Edits to a minibinder for a Streptococcus cytosolic protein

Target, a cytosolic protein from Streptococcus (possibly one domain of it): MTLSTQNIKRQGNKIAKLLPHIEIIQQLSKALLLADNSGADSTVLHHQMKQAFSVIFEMTDQAYQELDQIACKLINCDDKELEVITQHER
Starting binder, 82 residues: MEELGPSEELDLAIKIAKVHMNLVRIEMGLPSDVPKKSPEELKEFFETIDVMIERAEAKGGDMTLYAEQLKEARAKLKKAFQ

This is the structural model for those sequences.
């Protein structure tokens, strides 16, 4: 492993900050199902659903972009540097 | 009358999600419109968060987790804008 302990912890902290996105989406989904099953006014519910799905899209898009960058740092840069260094030095 | 109906609970959950998304964005250094707010708009923003926390705590259940997350994020955000 060529990554420092500090760098690994930094990536872990970024992941931990994204976990609330998942929790909020779960709770929002529960609230949507409850409102739909309760016979809420369809016009109000339709508006609320548009807002809810817009928020879900923004949250998932942001989390995906951050997770992609984290994965790239952990998989591509570290492994390639380690393999090149150890093989070419000898 | 402190009990929220399903439609009001959904409305609260949507508002909480929007605020929390922006708080997480700011904490991570990502784009957010919160830093562009005037001092008056920031005051209203924080007061709105306080109302959301109060309403989530009054509802209880799963909403209590939202309230605790909002309190923590609010404290971090307020330090960043002092």
């Amino acid at each position: 492993m060529t990554l420092s302990t500090q760098n690994i912890k930094r990536q872990g902290n970024k992941i931990a900050k994204l976990l609330p996105h998942i929790e909020i989406i779960q709770q929002l989904s529960k609230a949507l199902l409850l409102a739909d099953n309760s016979g809420a006014d369809s016009t109000v519910l339709h508006h609320q659903m548009k807002q809810a799905f817009s928020v879900i899209f923004e949250m998932t898009d942001q989390a995906y972009q951050e997770l992609d960058q984290i994965a790239c740092k952990l998989i591509n840069c570290d492994d390639k540097e380690l393999e090149v260094i150890t093989q070419h030095e000898r | 009358m402190e009990e929220l109906g399903p439609s009001e609970e959904l409305d609260l959950a949507i508002k909480i999600a929007k605020v929390h998304m922006n708080l997480v964005r700011i904490e991570m250094g990502l784009p957010s419109d919160v830093p562009k707010k005037s001092p008056e708009e920031l005051k209203e923003f924080f007061e709105t968060i306080d109302v959301m926390i109060e309403r989530a705590e009054a509802k209880g259940g799963d909403m209590t987790l939202y309230a605790e997350q909002l309190k923590e994020a609010r404290a971090k955000l307020k330090k960043a804008f002092q």

The site on the target is built from helices. It mixes greasy residues, such as Leu28, Ala31, Leu32, Ala35 and Val55, with polar and charged ones, such as Lys17, Glu23, Gln48, Glu58 and Glu66. The binder lays its helix 1 along most of this surface, and helix 3 adds contacts at one side. All structures and binding outcomes here are computed, not measured. Each mutant is compared with the parent sequence, meaning the best design so far, which at first is the starting binder.

What happens when two neighbors on helix 1 change together, E9L + L10N, so that an acid becomes greasy and a greasy residue becomes polar?
Result: the mutant is predicted to bind more weakly, and the parent sequence stays. In the parent, Leu10 packs against target Ala31, Leu32, Ala35 and Gln48, while Glu9 only grazes Leu34. The model places neither new side chain reliably. Polar Asn probably suits that greasy pocket poorly, but the pair can't be separated.

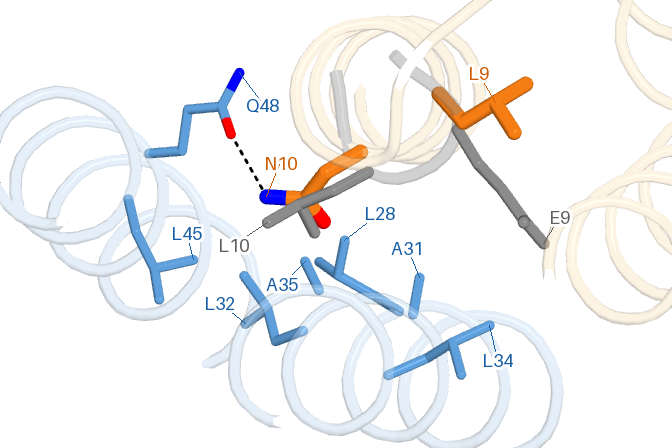
Close-up of E9L + L10N, with the old side chains in gray, the new ones in orange and target residues including Ala31, Leu32, Ala35 and Gln48 in blue. Dashes in these pictures mark polar contacts in a single prediction; some don't hold up in repeat predictions, and the text doesn't count them.

Do smaller side chains serve at two greasy positions, I14T on helix 1 + L30V in the loop after it?
Result: binding is predicted to be about as tight as before, so the parent sequence is kept. Ile14 packs on target Gln48, Gln51 and Ala52; Thr14 packs on Gln51 and Val55. Leu30 covers Gln62 and Glu66, whereas Val30 just reaches Glu66. Binder Leu10 gains Met49 and Ala52, but the hydrogen bond from the Ser7 backbone to Gln48 disappears. These gains and losses may roughly cancel.

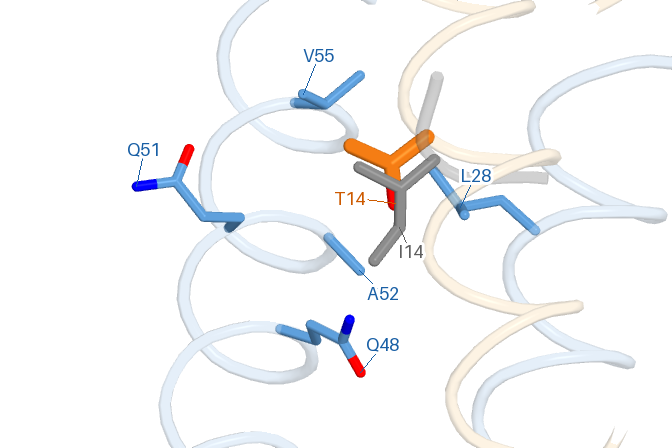
Close-up of I14T beside target residues Gln48, Gln51, Ala52 and Val55.

What if position 14 stays greasy and only changes shape, as in I14L?
Result: this mutant is predicted to bind more weakly, and the parent sequence is unchanged. Ile14 touches target Gln48, Gln51 and Ala52, but the model can't settle on a position for Leu14. The two side chains are alike in size and greasiness, so the contacts don't explain the drop.

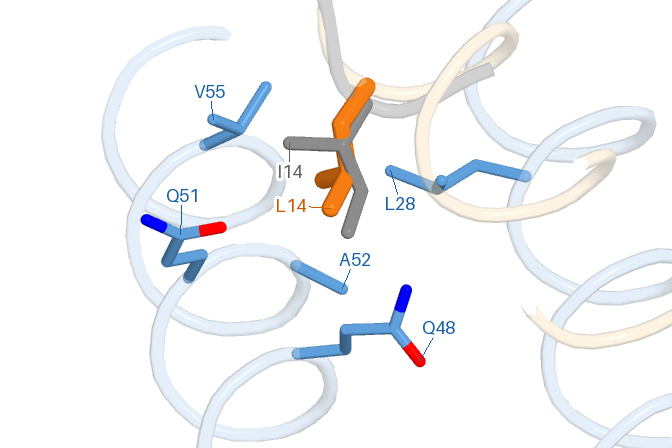
Close-up of I14L beside target residues Gln48, Gln51, Ala52 and Val55.

Can helix 1 take two added lysines, E9K + A13K?
Result: the prediction is weaker binding, and the edits are not carried forward. In the parent sequence, Glu9 lightly meets target Leu34, and Ala13 lies lightly against Leu28 and Ala31. Neither lysine gets a dependable position. A long, charged side chain is probably a poor match for the greasy surface beside position 13, though the test doesn't show which edit matters.

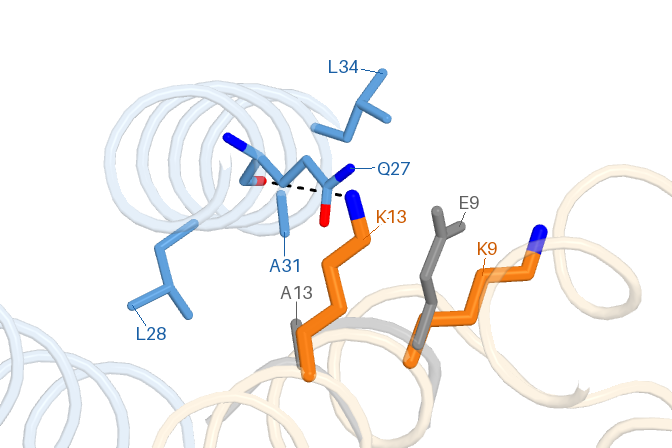
Close-up of E9K + A13K near target residues Leu28, Ala31 and Leu34.

What follows from L10N + R25Q, which makes one greasy residue polar and removes one positive charge, both on helix 1?
Result: the mutant is predicted to bind much more weakly, so the parent sequence remains. Leu10 fills the patch formed by target Ala31, Leu32, Ala35 and Gln48, and Arg25 forms a salt bridge with Glu58. Neither replacement is placed with confidence. Gln is neutral and can't form a salt bridge, which may add to the cost of a polar residue at position 10; the shares are unknown.

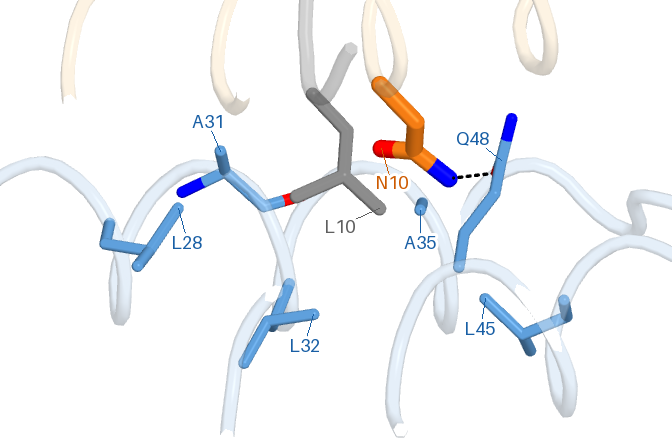
Close-up of L10N near target residues Ala31, Leu32, Ala35 and Gln48.

How does the design respond to K18V + M28K, which takes a charge from one place on helix 1 and puts one at another?
Result: the mutant is predicted to bind more tightly and becomes the new parent sequence. Position 18 packs on target Val55 both before and after. Met28 packed on Lys17, Leu18 and Glu66; Lys28 instead forms a salt bridge with Glu66. Greasy Val facing Val55 and a positive charge facing an acid both make chemical sense, but the edits came together and can't be credited separately.

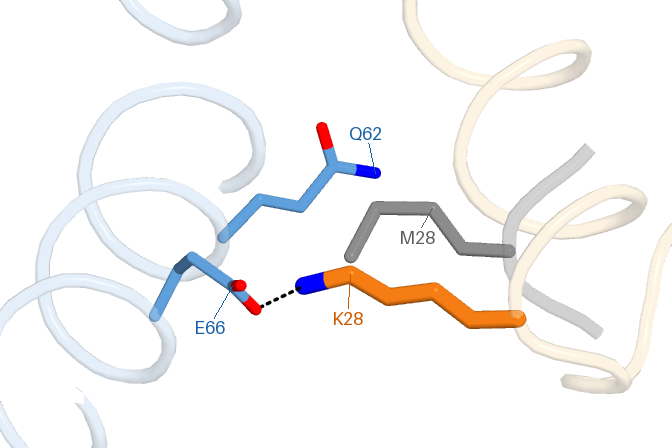
Close-up of M28K near target residues Gln62 and Glu66, with the old binder laid onto the new pose.

Does a larger, aromatic side chain change anything on helix 3, in L65F?
Result: hardly; predicted binding is about equal, and the parent sequence stays. Both Leu65 and Phe65 pack on target Glu23. The binder's Gln69 loses its hydrogen bond to that same Glu23, with no visible effect on the prediction. An acid gives an aromatic ring little greasy surface to cover, which may be why the extra size brings no gain.

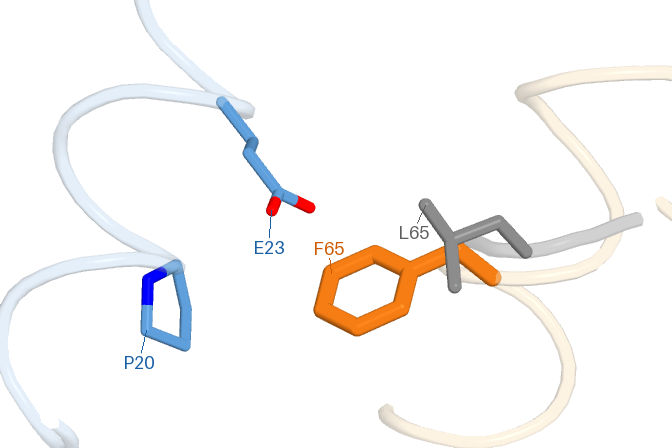
Close-up of L65F near target residues Pro20 and Glu23.

What does a positive charge do two positions earlier on helix 3, in M63R?
Result: this single edit is predicted to bind much more tightly, and it joins the parent sequence. Met63 had no steady contact with the target, while Arg63 forms a salt bridge with Glu23. Elsewhere, binder Ile16 gains Ile24 and Met21 gains Met59 and Gln62, although Asp62 gives up its salt bridge with Lys30. The likely reason is the pairing of opposite charges where there was no contact before.

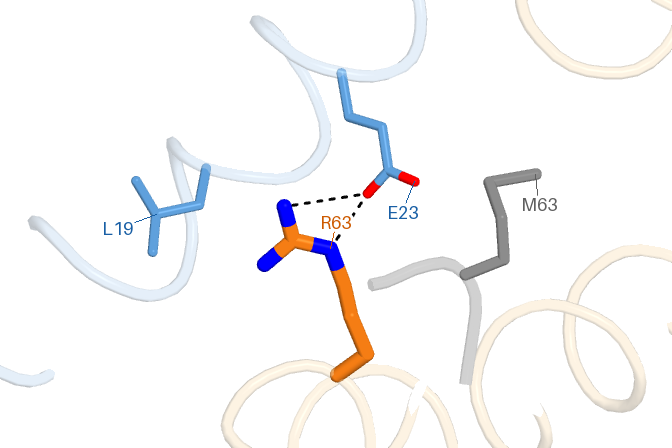
Close-up of M63R near target residues Leu19 and Glu23, with the old binder laid onto the new pose.

What if position 63 goes back to Met while helix 1 also changes, E9V + R63M?
Result: predicted binding is much weaker, and the parent sequence holds. Position 9 barely meets target Ala31 with either Glu or Val. Met63 loses the salt bridge with Glu23, and the binder's Lys59 loses its own salt bridge to the same residue. Lost charge pairing at Glu23 is the likely main cause, though E9V may contribute.

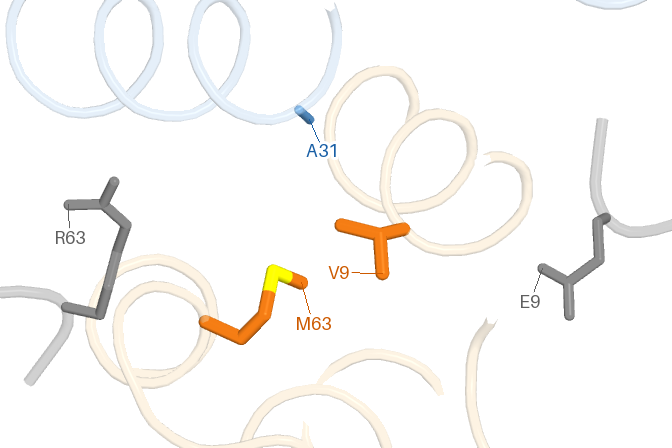
Close-up of E9V + R63M with target residue Ala31, the old binder laid onto the new pose.

Could a large aromatic residue fill the central position of helix 1 better, in L10Y?
Result: the mutant is predicted to bind much more weakly and is set aside. Tyr10 still packs on target Ala31, Leu32 and Gln48, adds Leu28, and hydrogen-bonds to the backbone of Gln48. But it no longer touches Ala35, Pro6 loses Ala35 too, and Ser7 loses both of its hydrogen bonds to Gln48. The bulkier ring probably disturbs its neighbors more than its new contacts repay.

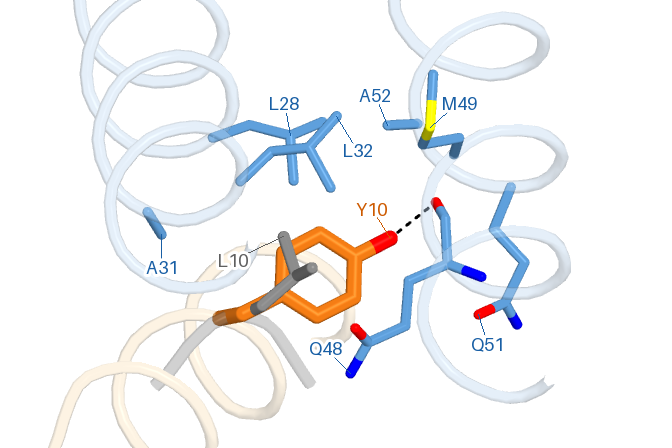
Close-up of L10Y near target residues Leu28, Ala31, Leu32 and Gln48.

How do changes at the start of helix 1 fare, P6M + S7D?
Result: weaker binding is predicted, and the parent sequence is retained. Pro6 packs on target Ala35 and Ser38; Met6 shifts to Leu34 and Ser38. Ser7 hydrogen-bonds to Gln48 through both its backbone and its side chain, while Asp7 only brushes Ala40 and Gln48. Losing those hydrogen bonds is a plausible cause, but P6M may share the blame.

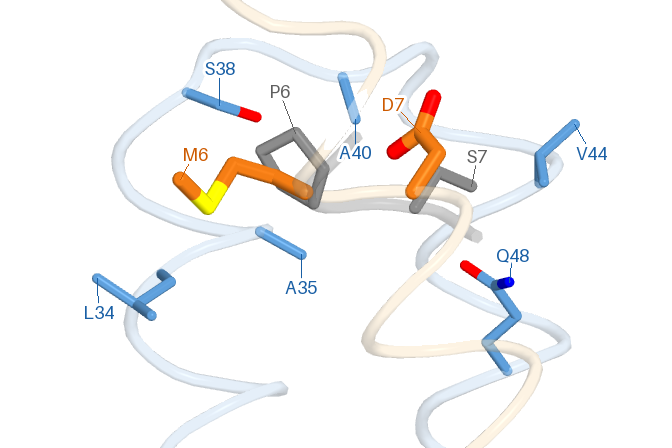
Close-up of P6M + S7D near target residues Leu34, Ala35, Ser38 and Gln48.

Is any greasy side chain of the right size enough at position 10, as in L10I?
Result: no; the mutant is predicted to bind much more weakly, and Leu10 stays in the parent sequence. Yet Ile10 packs on the same four target residues as Leu10: Ala31, Leu32, Ala35 and Gln48. The two side chains differ only in shape, and the listed contacts don't explain so large a drop.

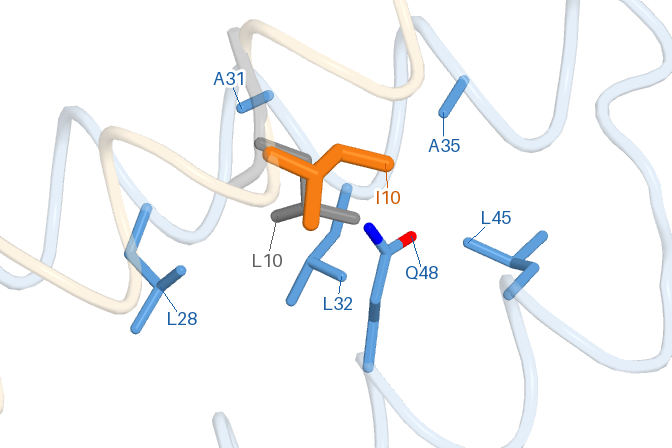
Close-up of L10I near target residues Ala31, Leu32, Ala35 and Gln48.

What if two acids on helix 1 are replaced by greasy residues, E9V + E27L?
Result: the prediction is much weaker binding, and neither edit is kept. Glu27 forms a salt bridge with target Lys17, while Glu9 barely touches Ala31. Neither new side chain has a trustworthy position in the model. Leu has no charge to pair with Lys17, a likely part of the loss, but E9V is not ruled out.

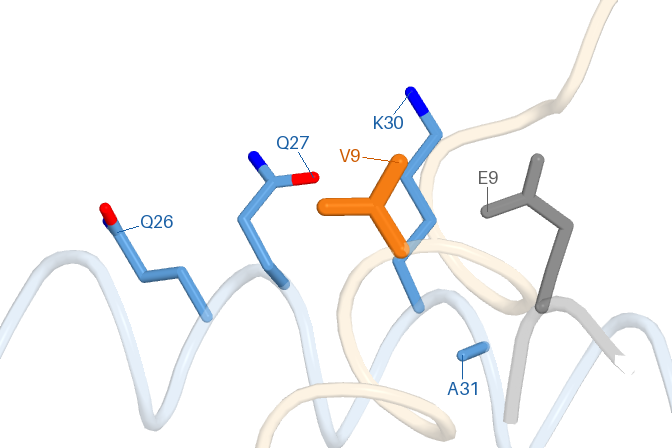
Close-up of E9V near target residues Gln27, Lys30 and Ala31, with the mutant laid onto the earlier design's pose.

How does L10I behave when the arginine on helix 3 is also cut back, L10I + R63A?
Result: the mutant is predicted to bind more weakly, leaving the parent sequence in place. Ile10 again keeps all of Leu10's contacts. Ala63 is small and uncharged, so the salt bridge with target Glu23 is gone, and Pro6 also loses Ser38. The missing charge pair offers a reason, though L10I alone already lowers the prediction.

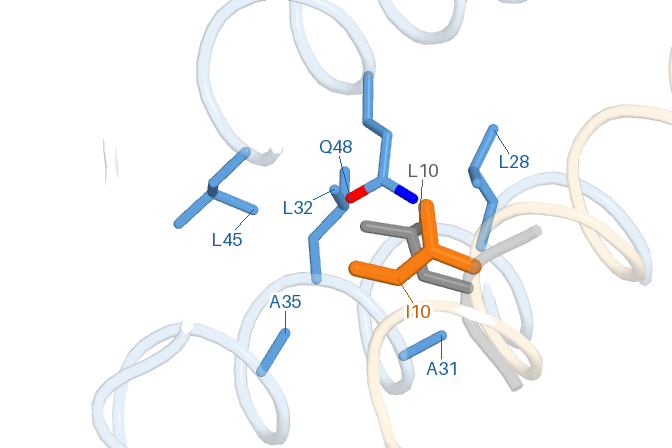
Close-up of L10I near target residues Ala31, Leu32, Ala35 and Gln48.

What does trimming position 14 do when helix 3 carries a new aromatic residue, I14V + L65F?
Result: it is predicted to bind more weakly, so the parent sequence continues. Val14 keeps target Gln51 but loses Gln48 and Ala52, and both Ser7 hydrogen bonds to Gln48 vanish. Position 65 has no steady contact before or after. Since L65F alone made little difference in an earlier parent, the smaller Val14 is the likelier cause, though not a proven one.

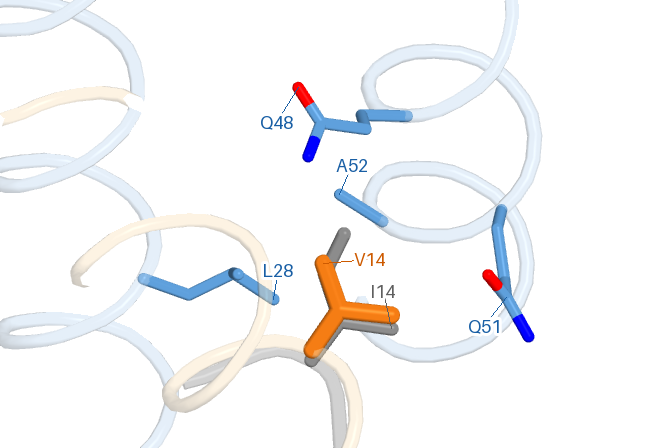
Close-up of I14V near target residues Gln48, Gln51 and Ala52.

What happens when helix 3 gains positive charge at two adjacent positions, E68K + Q69R?
Result: the mutant is predicted to bind more tightly, and both edits enter the parent sequence. Position 68 has no steady contact with either residue. Gln69 hardly reached target Lys17, whereas the longer Arg69 packs on it. Arg and Lys carry the same charge, so attraction between them can't be the reason; added reach may help, but the contacts leave the gain partly unexplained.

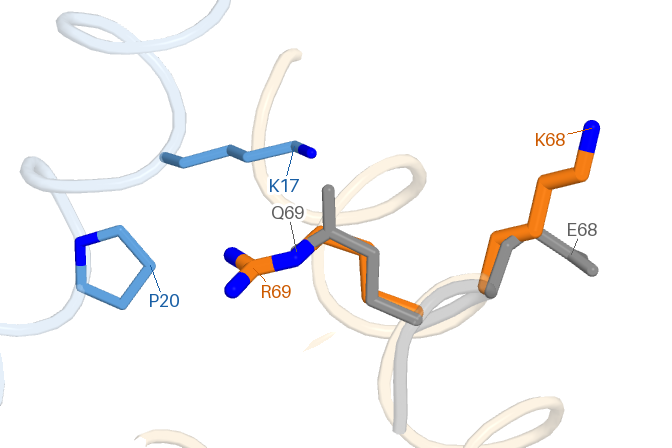
Close-up of E68K + Q69R near target residues Lys17 and Pro20.

What if the charge at position 28 is reversed and the aromatic residue on helix 3 is replaced, K28E + Y66M?
Result: weaker binding is predicted, and the parent sequence stands. Lys28 forms a salt bridge with target Glu66. Glu28 hydrogen-bonds to Gln62 instead, but sits close to Glu66 with the same charge. Tyr66 and Met66 both pack on Pro20, and Lys59 loses its salt bridge with Glu23. Repulsion between the two acids is a likely factor, though Y66M can't be excluded.

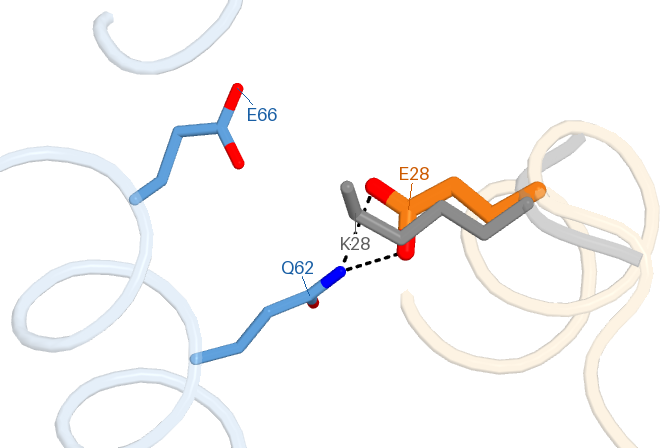
Close-up of K28E near target residues Gln62 and Glu66.

Finally, how much rests on the arginine of helix 3 by itself, in R63M?
Result: a great deal; the mutant is predicted to bind much more weakly, and the parent sequence keeps Arg63. Arg63 packs on target Glu23 and forms a salt bridge with it, while Met63 has no steady contact. Asp62 regains a salt bridge with Lys30 and Tyr66 gains contacts with Gln27, but these don't make up the difference. Met has no charge to offer Glu23, the simplest explanation.

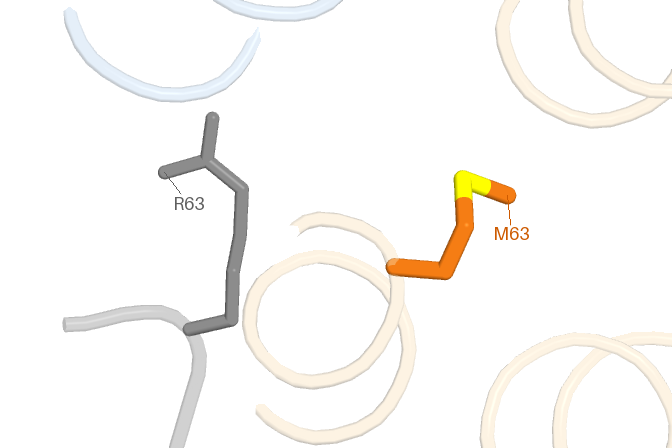
Close-up of R63M with the old binder laid onto the new pose, where no target residue is close enough to be drawn.

The overall best is therefore the parent sequence that carries K18V, M28K, M63R, E68K and Q69R. It is predicted to bind much more tightly than the starting binder.
Final binder: MEELGPSEELDLAIKIAVVHMNLVRIEKGLPSDVPKKSPEELKEFFETIDVMIERAEAKGGDRTLYAKRLKEARAKLKKAFQ

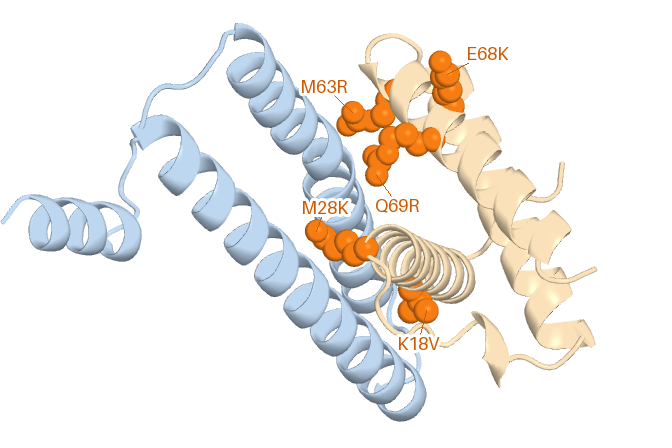
The whole final complex, with the target in pale blue, the binder in pale orange and the side chains that differ from the start as orange spheres.

What does this target want from a binder? The predictions favor a greasy stripe on helix 1 with charges placed around it. Position 10 is the most demanding: Leu is favored against Ala31, Leu32, Ala35 and Gln48, and Ile and Tyr each cost a lot on their own. Position 14 favors Ile. Leu alone is worse and Val looks worse in a pair, but Thr, paired with L30V, came out even, so being greasy is not the whole story there.

Around that stripe, the predictions favor side chains whose charge is opposite to the target's. The clearest case is Arg63 facing Glu23, since changing that position alone shifts the prediction greatly in both directions. Lys28 facing Glu66, Glu27 facing Lys17 and Arg25 facing Glu58 fit the same pattern, but they were tested only alongside other edits. So were Val18 against Val55, the Pro6 and Ser7 pair near Ser38 and Gln48, and Lys68 with Arg69 near Lys17; keeping them is favored, with less certainty about each one's share.

Best avoided, on these predictions, are reshaping position 10, removing the charge at position 63 and, less surely, placing an acid near Glu66 or a lysine at position 13. Position 65 seems indifferent to Leu or Phe. Position 9 remains unresolved, because its edits always came with others. Contacts alone are also an incomplete guide: Ile10 keeps every contact of Leu10 and is still predicted to bind much more weakly.